# A minibinder for a Flammeovirgaceae ABC transporter ATPase

Target, ABC transporter ATPase from a Flammeovirgaceae bacterium (possibly a single domain): MNYLLDQMPDEARLWVYQSERQFTGDELEVIKEKIEFFLFSWAAHGTSLKPAYRIVHNQVIVLAVDEVRHWASGCSIDDSVNFIRSLEKELGLSLLDRGQLGFLINDRLVIKPLKFIKAAIESGQIKSDDILLNNAVADVGSFKNSWEQRVDNSWLKRYLA

Starting minibinder: DREELREELDEHMERLQERWEEFKRRFRGAESFERFARKADEPLRDKEEFIRRRRAQGEDEEDAMESFDWFSFFLELAMERFEEREERRRQ

In silico complex, binder last:
């Protein structure tokens, strides 16, 4: 359990990176090691950073940083993306594909390409009370309150008619 | 009360410094060790400079000390992961 994220203020900067598939047990160990070294490196900088992370459903990486009285700089954003690209390369998987939507259906994370979503909703594969993951949330507060959205309370509700 | 707290913090810092020196002795020459050591050596050698930099960025003293605690926590975690990796390689 990663309790550090629970202790962060709502305004803390946050990024969500969703994998196309679940991580294996061996991959999880590599990912944890690499994230922890990355966060150690952030914490060692002269800039005030209090980092945290969480891995959800063995498939979603959540990174957060509390920059006391400073905005997350362009360097911090670039560092985060570059780190994720290094993970993609090492593991041979995608974490940055914005054309893949994640849904919780019967408590399982299901990835569907954006281009098929209308048909999936119309056919009943995705139901009004299933959960869409809003991976565009950018702070801890939004992650706590808005990351998981019912389909009928999301931008996808227009396909439920 | 404050004297006891200061003594506890000094003891914790001494233990962390000892742990770090032992870690360096054990893993000198291992893959990626030099990059790891570069990032940890200065903050552990000069905690006061670490705190001064954070205060210059706008943190109050309490927040700057907490930032050092977070650095210390992630350093210990990273050392444990590095040890596990190297132990696995030797088997």
């Amino acid at each position: 359990m990663n309790y550090l994220l629970d202790q962060m203020p709502d305004e803390a900067r946050l990024w969500v990176y969703q994998s196309e598939r679940q991580f294996t047990g061996d991959e999880l160990e590599v990912i944890k090691e690499k994230i922890e070294f990355f966060l150690f490196s952030w914490a060692a900088h002269g800039t005030s950073l209090k980092p945290a992370y969480r891995i959800v459903h063995n498939q979603v990486i959540v990174l957060a940083v509390d920059e006391v009285r400073h905005w997350a700089s362009g360097c911090s954003i670039d560092d985060s993306v570059n780190f994720i690209r290094s993970l993609e390369k090492e593991l041979g998987l995608s974490l940055l594909d914005r054309g893949q939507l994640g849904f919780l259906i019967n408590d399982r994370l299901v990835i569907k390409p954006l281009k098929f979503i209308k048909a999936a909703i119309e056919s009943g594969q995705i139901k009004s009370d299933d959960i869409l993951l809003n991976n565009a949330v950018a702070d801890v507060g939004s992650f706590k309150n808005s990351w998981e959205q019912r389909v009928d309370n999301s931008w996808l509700k227009r396909y439920l008619a | 009360d404050r004297e006891e707290l200061r003594e506890e913090l000094d003891e914790h810092m001494e233990r962390l410094q000892e742990r770090w020196e032992e870690f360096k002795r054990r893993f000198r020459g291992a893959e990626s060790f030099e990059r790891f050591a570069r990032k940890a050596d200065e903050p552990l050698r000069d905690k006061e400079e670490f705190i001064r930099r954070r205060r210059a960025q706008g943190e109050d003293e309490e927040d700057a000390m907490e930032s050092f605690d977070w650095f210390s926590f992630f350093l210990e975690l990273a050392m444990e992961r590095f040890e596990e990796r190297e132990e696995r390689r030797r088997q």

All structures and outcomes described here were computed, and none was measured in an experiment.

## Around the target's F37 and F40

The first candidate combined P43S, R54K and R81K and was predicted to weaken binding. Binder P43 had grazed target A44, R54 had hydrogen-bonded to the backbone of target A43 and T47, and R81 had formed a salt bridge with target E36. Lysine keeps arginine's charge but has less reach and fewer hydrogen-bond donors, which may have mattered. The candidate could not be placed reliably, so its new contacts were unknown.

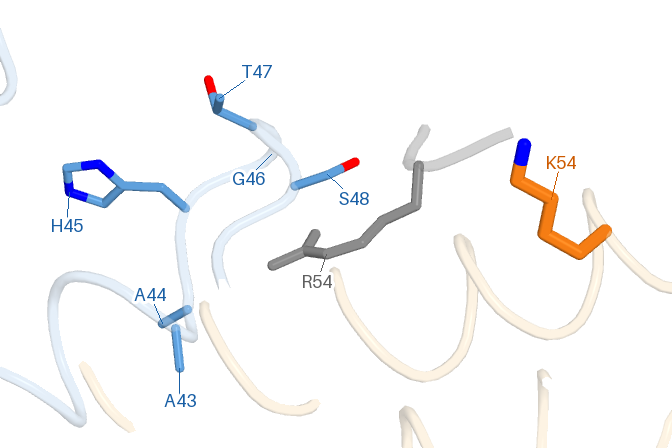
R54K near target A43 to S48, overlaid on the earlier pose, with the old side chain gray, the new one orange and target residues blue. Only one of the repeated predictions is pictured each time, with dashes for its possible hydrogen bonds; only those that persist from model to model count as bonds in the text.

F71M was predicted to strengthen binding and became the baseline. In the binder's third helix, phenylalanine had rested against target F40, A43 and A44, and methionine kept F40 and A44. Binder W70 also gained a hydrogen bond to the backbone of target P51. A flexible hydrophobic chain may have let the helix settle better than a rigid ring did.

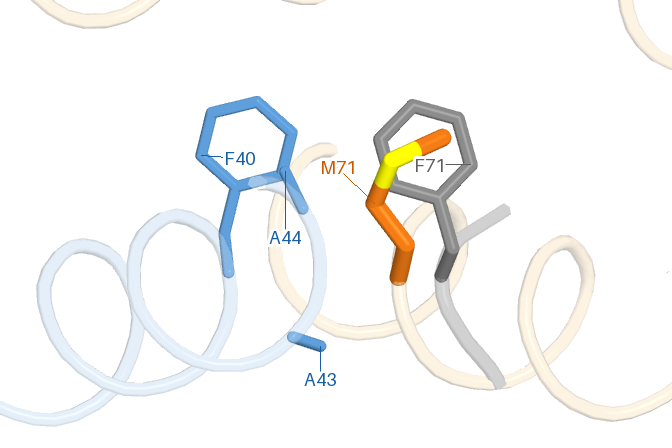
F71M beside target F40, A43 and A44.

Pairing L75N with A78V greatly weakened predicted binding. Binder L75 had touched target F40, and A78 had lain against target E36 and F37. No dependable arrangement emerged, but a polar amide beside an aromatic ring, or a branched side chain in a close space, could have been responsible.

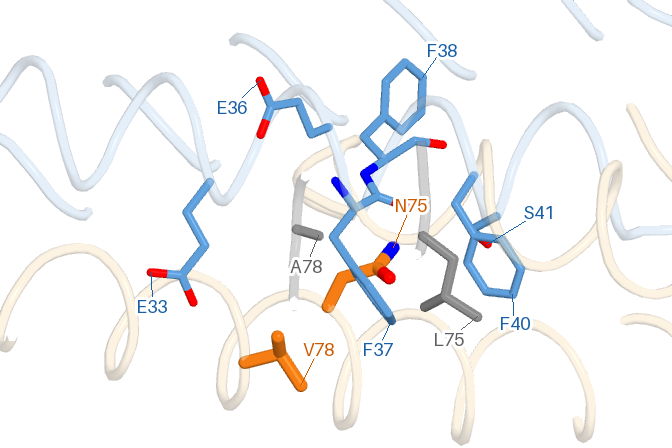
A78V and L75N overlaid on the earlier pose, near target E36, F37 and F40.

F36M with L75Y was also predicted to weaken binding sharply, and left the binder's placement uncertain. Binder F36 had met target F37, while L75 had met target F40. The pair removed a ring from one position and added a bulky one at the other, possibly spoiling the fit over these phenylalanines.

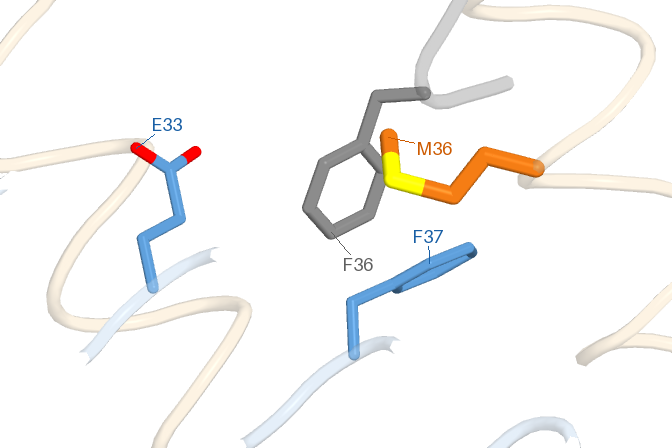
F36M beside target E33 and F37.

## The rim and the acidic helix

E42I left predicted binding essentially unchanged and was not kept. The glutamate, in the binder's second helix, had only brushed target H45, and isoleucine found no lasting partner. The position apparently contributed little in this arrangement.

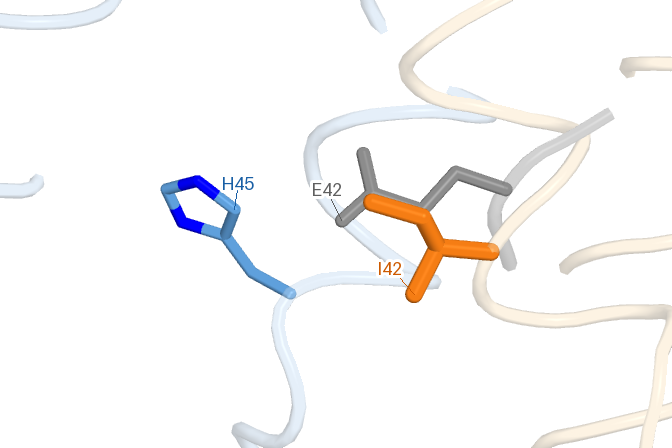
E42I near target H45.

R81G alone was predicted to weaken binding severely. The binder's arginine had formed salt bridges with target E29 and E36 and lain along K32 and E33, whereas glycine made no stable contact. A long, positive side chain seemed to suit this acidic helix despite the nearby positive charge of target K32. Glycine may also have loosened the binder's own helix.

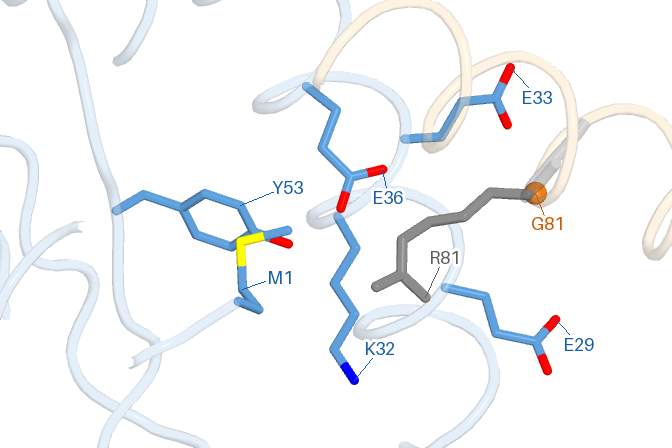
R81G facing target E29, K32, E33 and E36.

A large predicted weakening followed E42R, A78I and R81A, with no trustworthy model of the complex. Alanine could not reproduce binder R81's salt bridges, and isoleucine added bulk where A78 had met target E36 and F37. Binder E42 had been marginal, so the other mutations were likelier causes.

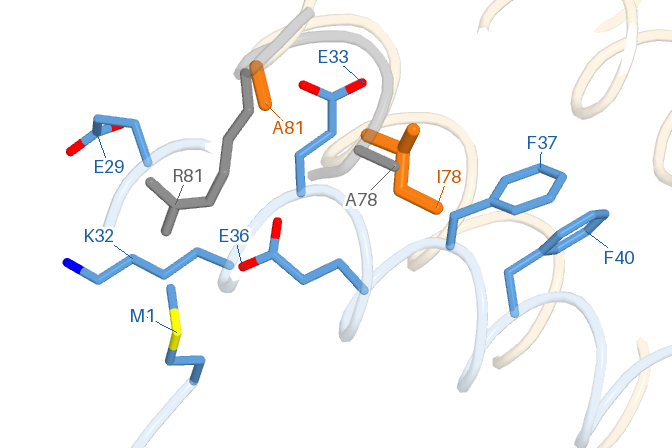
R81A and A78I overlaid on the earlier pose, near target E29, E33, E36 and F37.

## From the target's L4 to F40

The candidate carrying Q57Y, F73M and F74Q was predicted to weaken binding. Binder F74 had reached target L4, E36, L39, F40, P51 and Y53. Glutamine kept L4 and F40 and hydrogen-bonded to the P51 backbone, probably a poor exchange for filling a largely nonpolar hollow. Binder Y57 also lost glutamine's hydrogen bonds to target G46 and S48, and M73 kept target L4 but lost Y3.

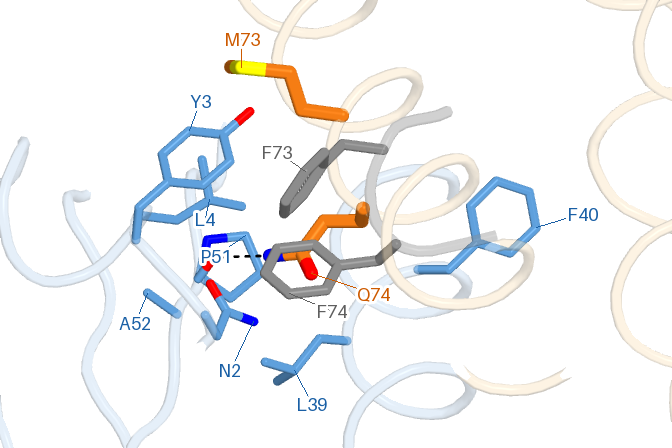
F74Q and F73M near target Y3, L4, L39, F40 and P51.

Together, R45A, F50W and F73H strengthened predicted binding, and all were carried into the baseline. Binder position 45 had no regular target partner before or after, and W50 skimmed target A44 as phenylalanine had. Binder H73 kept target L4 but lost Y3, while M71 picked up target A43. These small shifts did not clearly explain the gain.

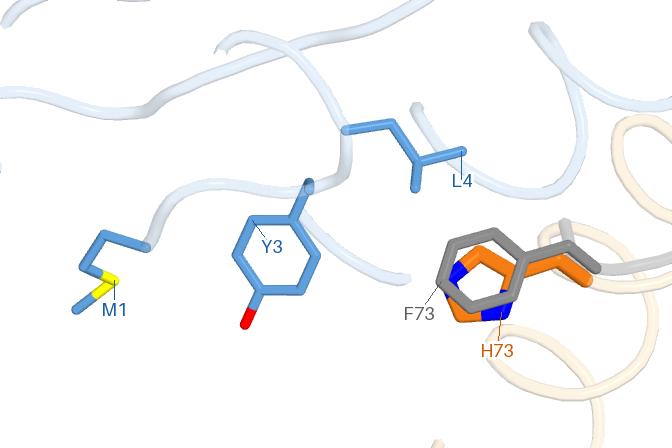
F73H beside target M1, Y3 and L4.

F36R, D63S and L75I were jointly predicted to weaken binding considerably. Binder R36 still touched target F37, but placed a charge where a ring had been. Binder S63 gave up aspartate's salt bridge with target R69, and I75 kept target F40 while losing F37. Any of these changes could have contributed.

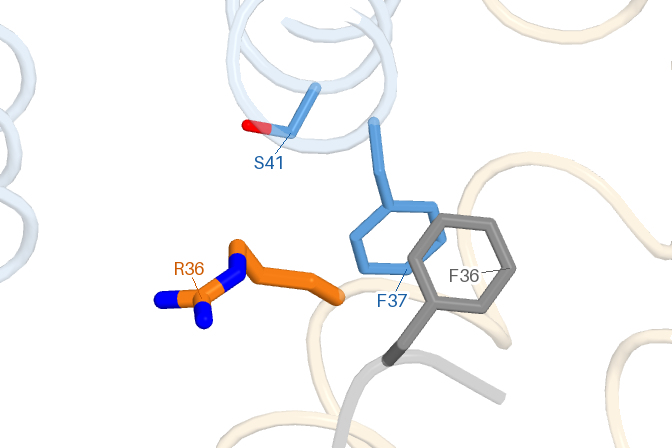
F36R near target F37 and S41, with the old binder overlaid on the new pose.

Predicted binding was much weaker with E66W, M71F and F74M, and the binder's position could not be resolved. Tryptophan removed the charge behind binder E66's salt bridge with target K50. M71F undid the earlier favorable mutation, and F74M took the ring out of the hollow lined by target L4, L39, F40 and P51.

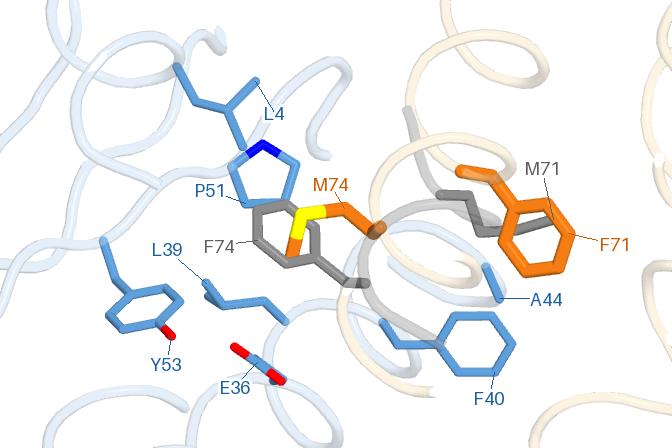
F74M and M71F among target L4, L39, F40, A44 and P51.

## The strand and its surroundings

W70V by itself was predicted to weaken binding greatly. The binder's tryptophan had touched target L4, M8 and K50 and hydrogen-bonded to the backbone of P51, in a strand. Valine reached only K50 and P51. The loss suggested that this site needed a broad ring, its NH donor, or both.

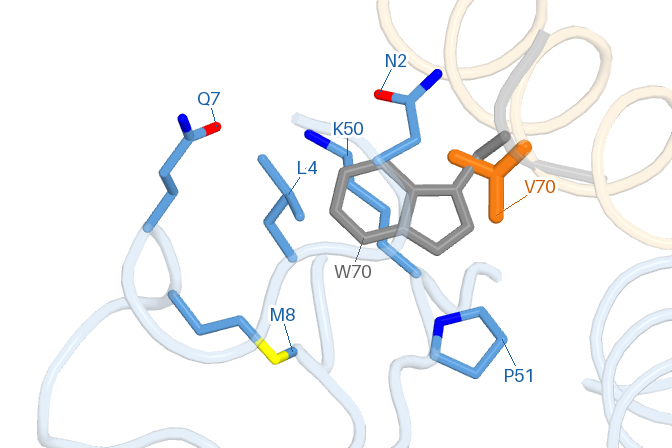
W70V beside target L4, M8, K50 and P51.

For F82L, the prediction was much weaker binding. The binder's phenylalanine had leaned on target E33, a contact that leucine did not sustain. Binder W70 lost its hydrogen bond and A78 left target F37, while binder W20 and F27 came into contact with the target. The ring may therefore have helped hold the binder's helices in position.

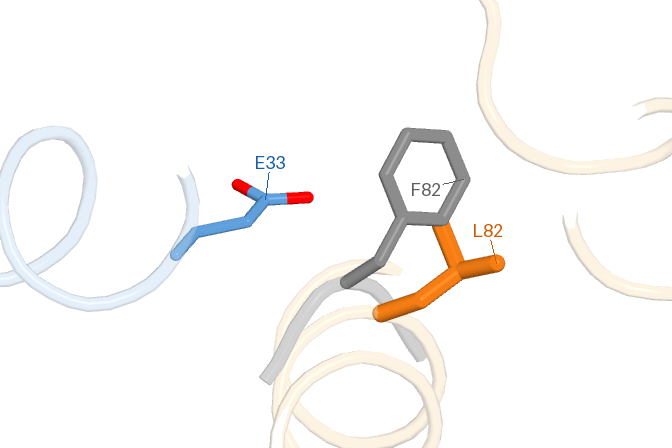
F82L near target E33.

R54M with Q57R was predicted to weaken binding. Binder M54 lay against target G46 and T47 but could not replace arginine's hydrogen bonds to the backbone of A43 and G46. Binder R57 bonded to the target G46 backbone while losing glutamine's bonds to S48. The exposed polar groups of this target loop probably favored the earlier pair.

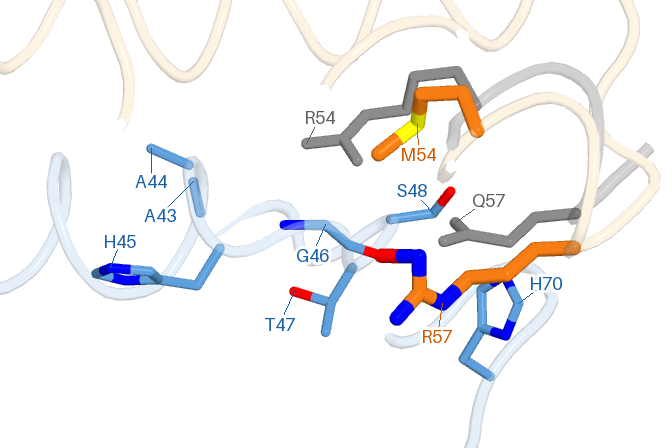
Q57R and R54M along target A43 to S48.

Combining W70F and A78Y weakened predicted binding by a wide margin. Binder F70 retained target L4 and K50 and touched P51, but lost M8 and had no donor for the P51 backbone. Binder Y78 kept target F37 and traded E36 for E33. The result fitted a need for tryptophan, although tyrosine's bulk could also have explained it.

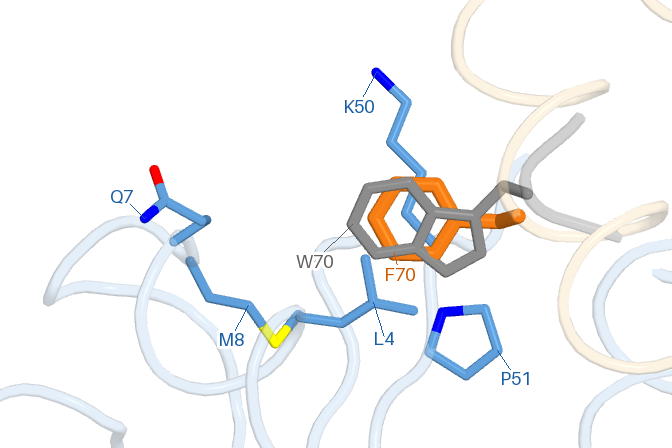
W70F beside target L4, M8, K50 and P51.

## The loops and the face around F40

G58L and M79F together were predicted to weaken binding. In a binder loop, the backbone of G58 had hydrogen-bonded to target R69, whereas leucine touched target L49. Binder M79 had glanced off target F37, and phenylalanine made no lasting contact. The binder shifted, and its Q57 and E59 lost hydrogen bonds to target S48, perhaps because the loop depended on glycine's flexibility.

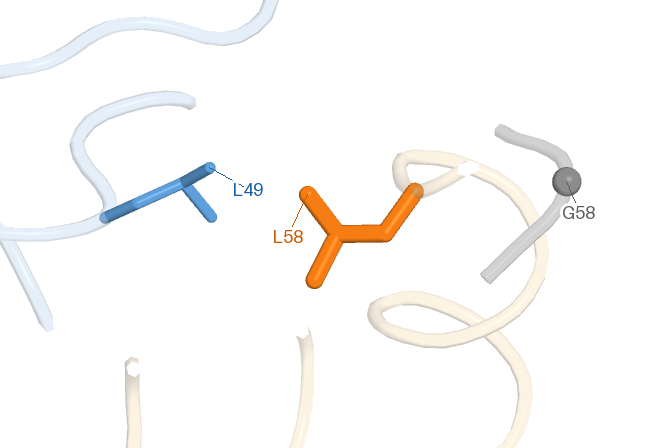
G58L near target L49, with the old binder overlaid on the new pose.

F74K with R81P was predicted to weaken binding drastically, and no credible complex emerged. Lysine put a charge where binder F74 had met the nonpolar target residues L4, L39, F40 and P51. Proline removed binder R81's salt bridge with target E36 and probably distorted the third helix.

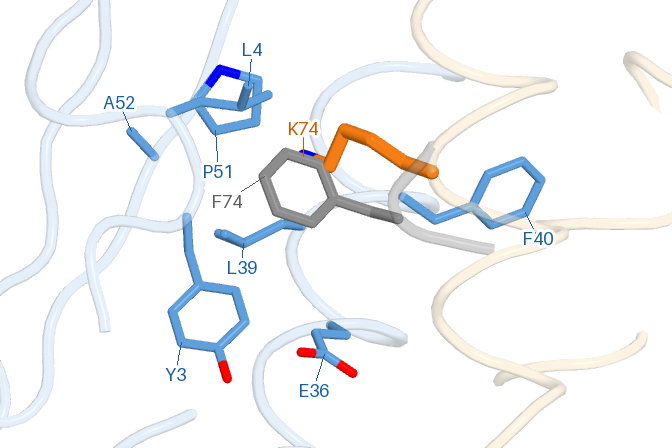
F74K overlaid on the earlier pose, among target L4, E36, L39, F40 and P51.

A40T with D46A was predicted to strengthen binding and became the baseline. Binder T40 touched target F40 as alanine had, while A46 lightly met target A44 and H45, where aspartate had lacked a stable partner. The binder shifted: its P43 reached target S41, and its K47 touched target A44 and took over R54's hydrogen bond to the A43 backbone. Removing a charge may have allowed this closer approach, but neither mutation was tested alone.

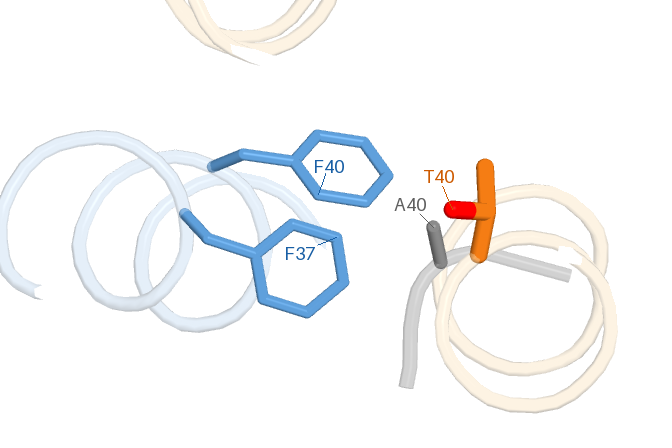
A40T beside target F37 and F40.

## What the target wants from a binder

The best design carried A40T, R45A, D46A, F50W, M71 from the F71M mutation, and F73H. It was predicted to bind far more strongly than the starting design, through a confidently modelled interface.

Final minibinder: DREELREELDEHMERLQERWEEFKRRFRGAESFERFARKTDEPLAAKEEWIRRRRAQGEDEEDAMESFDWMSHFLELAMERFEEREERRRQ

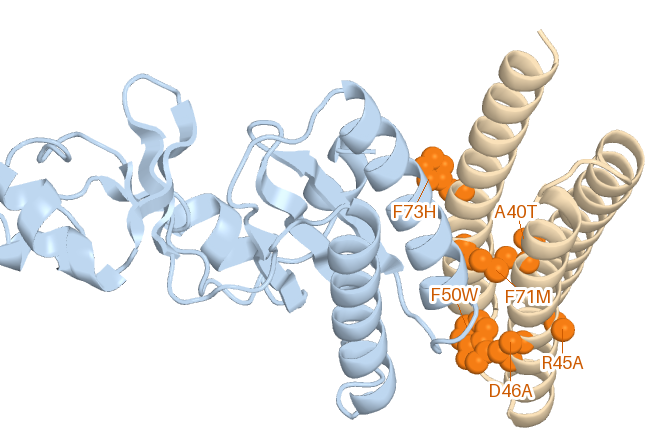
The final complex, with the target pale blue, the binder pale orange and side chains that differ from the start as orange spheres.

The predictions favored a hydrophobic center on the binder's third helix, flanked by complementary charges. Single mutations supported tryptophan at binder position 70, against target L4 and the P51 backbone; methionine at 71, over target F40 and A44; and arginine at 81, facing target E36. They also supported phenylalanine at 82, though its role may have been indirect, since it was not among the final contacts.

Evidence from combined mutations was less certain. It favored binder F74 in the hollow between target L4 and F40, L75 against target F40, and small A78 and aromatic F36 against target F37. At the edges, the final model paired binder D63 with target R69, E66 with target K50 and R85 with target E33. Binder K47 supplied a hydrogen bond to the target A43 backbone, with T40 and A46 nearby in the second helix.

The predictions argued against shrinking binder W70 or F82, removing R81, putting polar or charged groups at 74, enlarging A78, and giving up salt bridges or loop hydrogen bonds for nonpolar contact alone.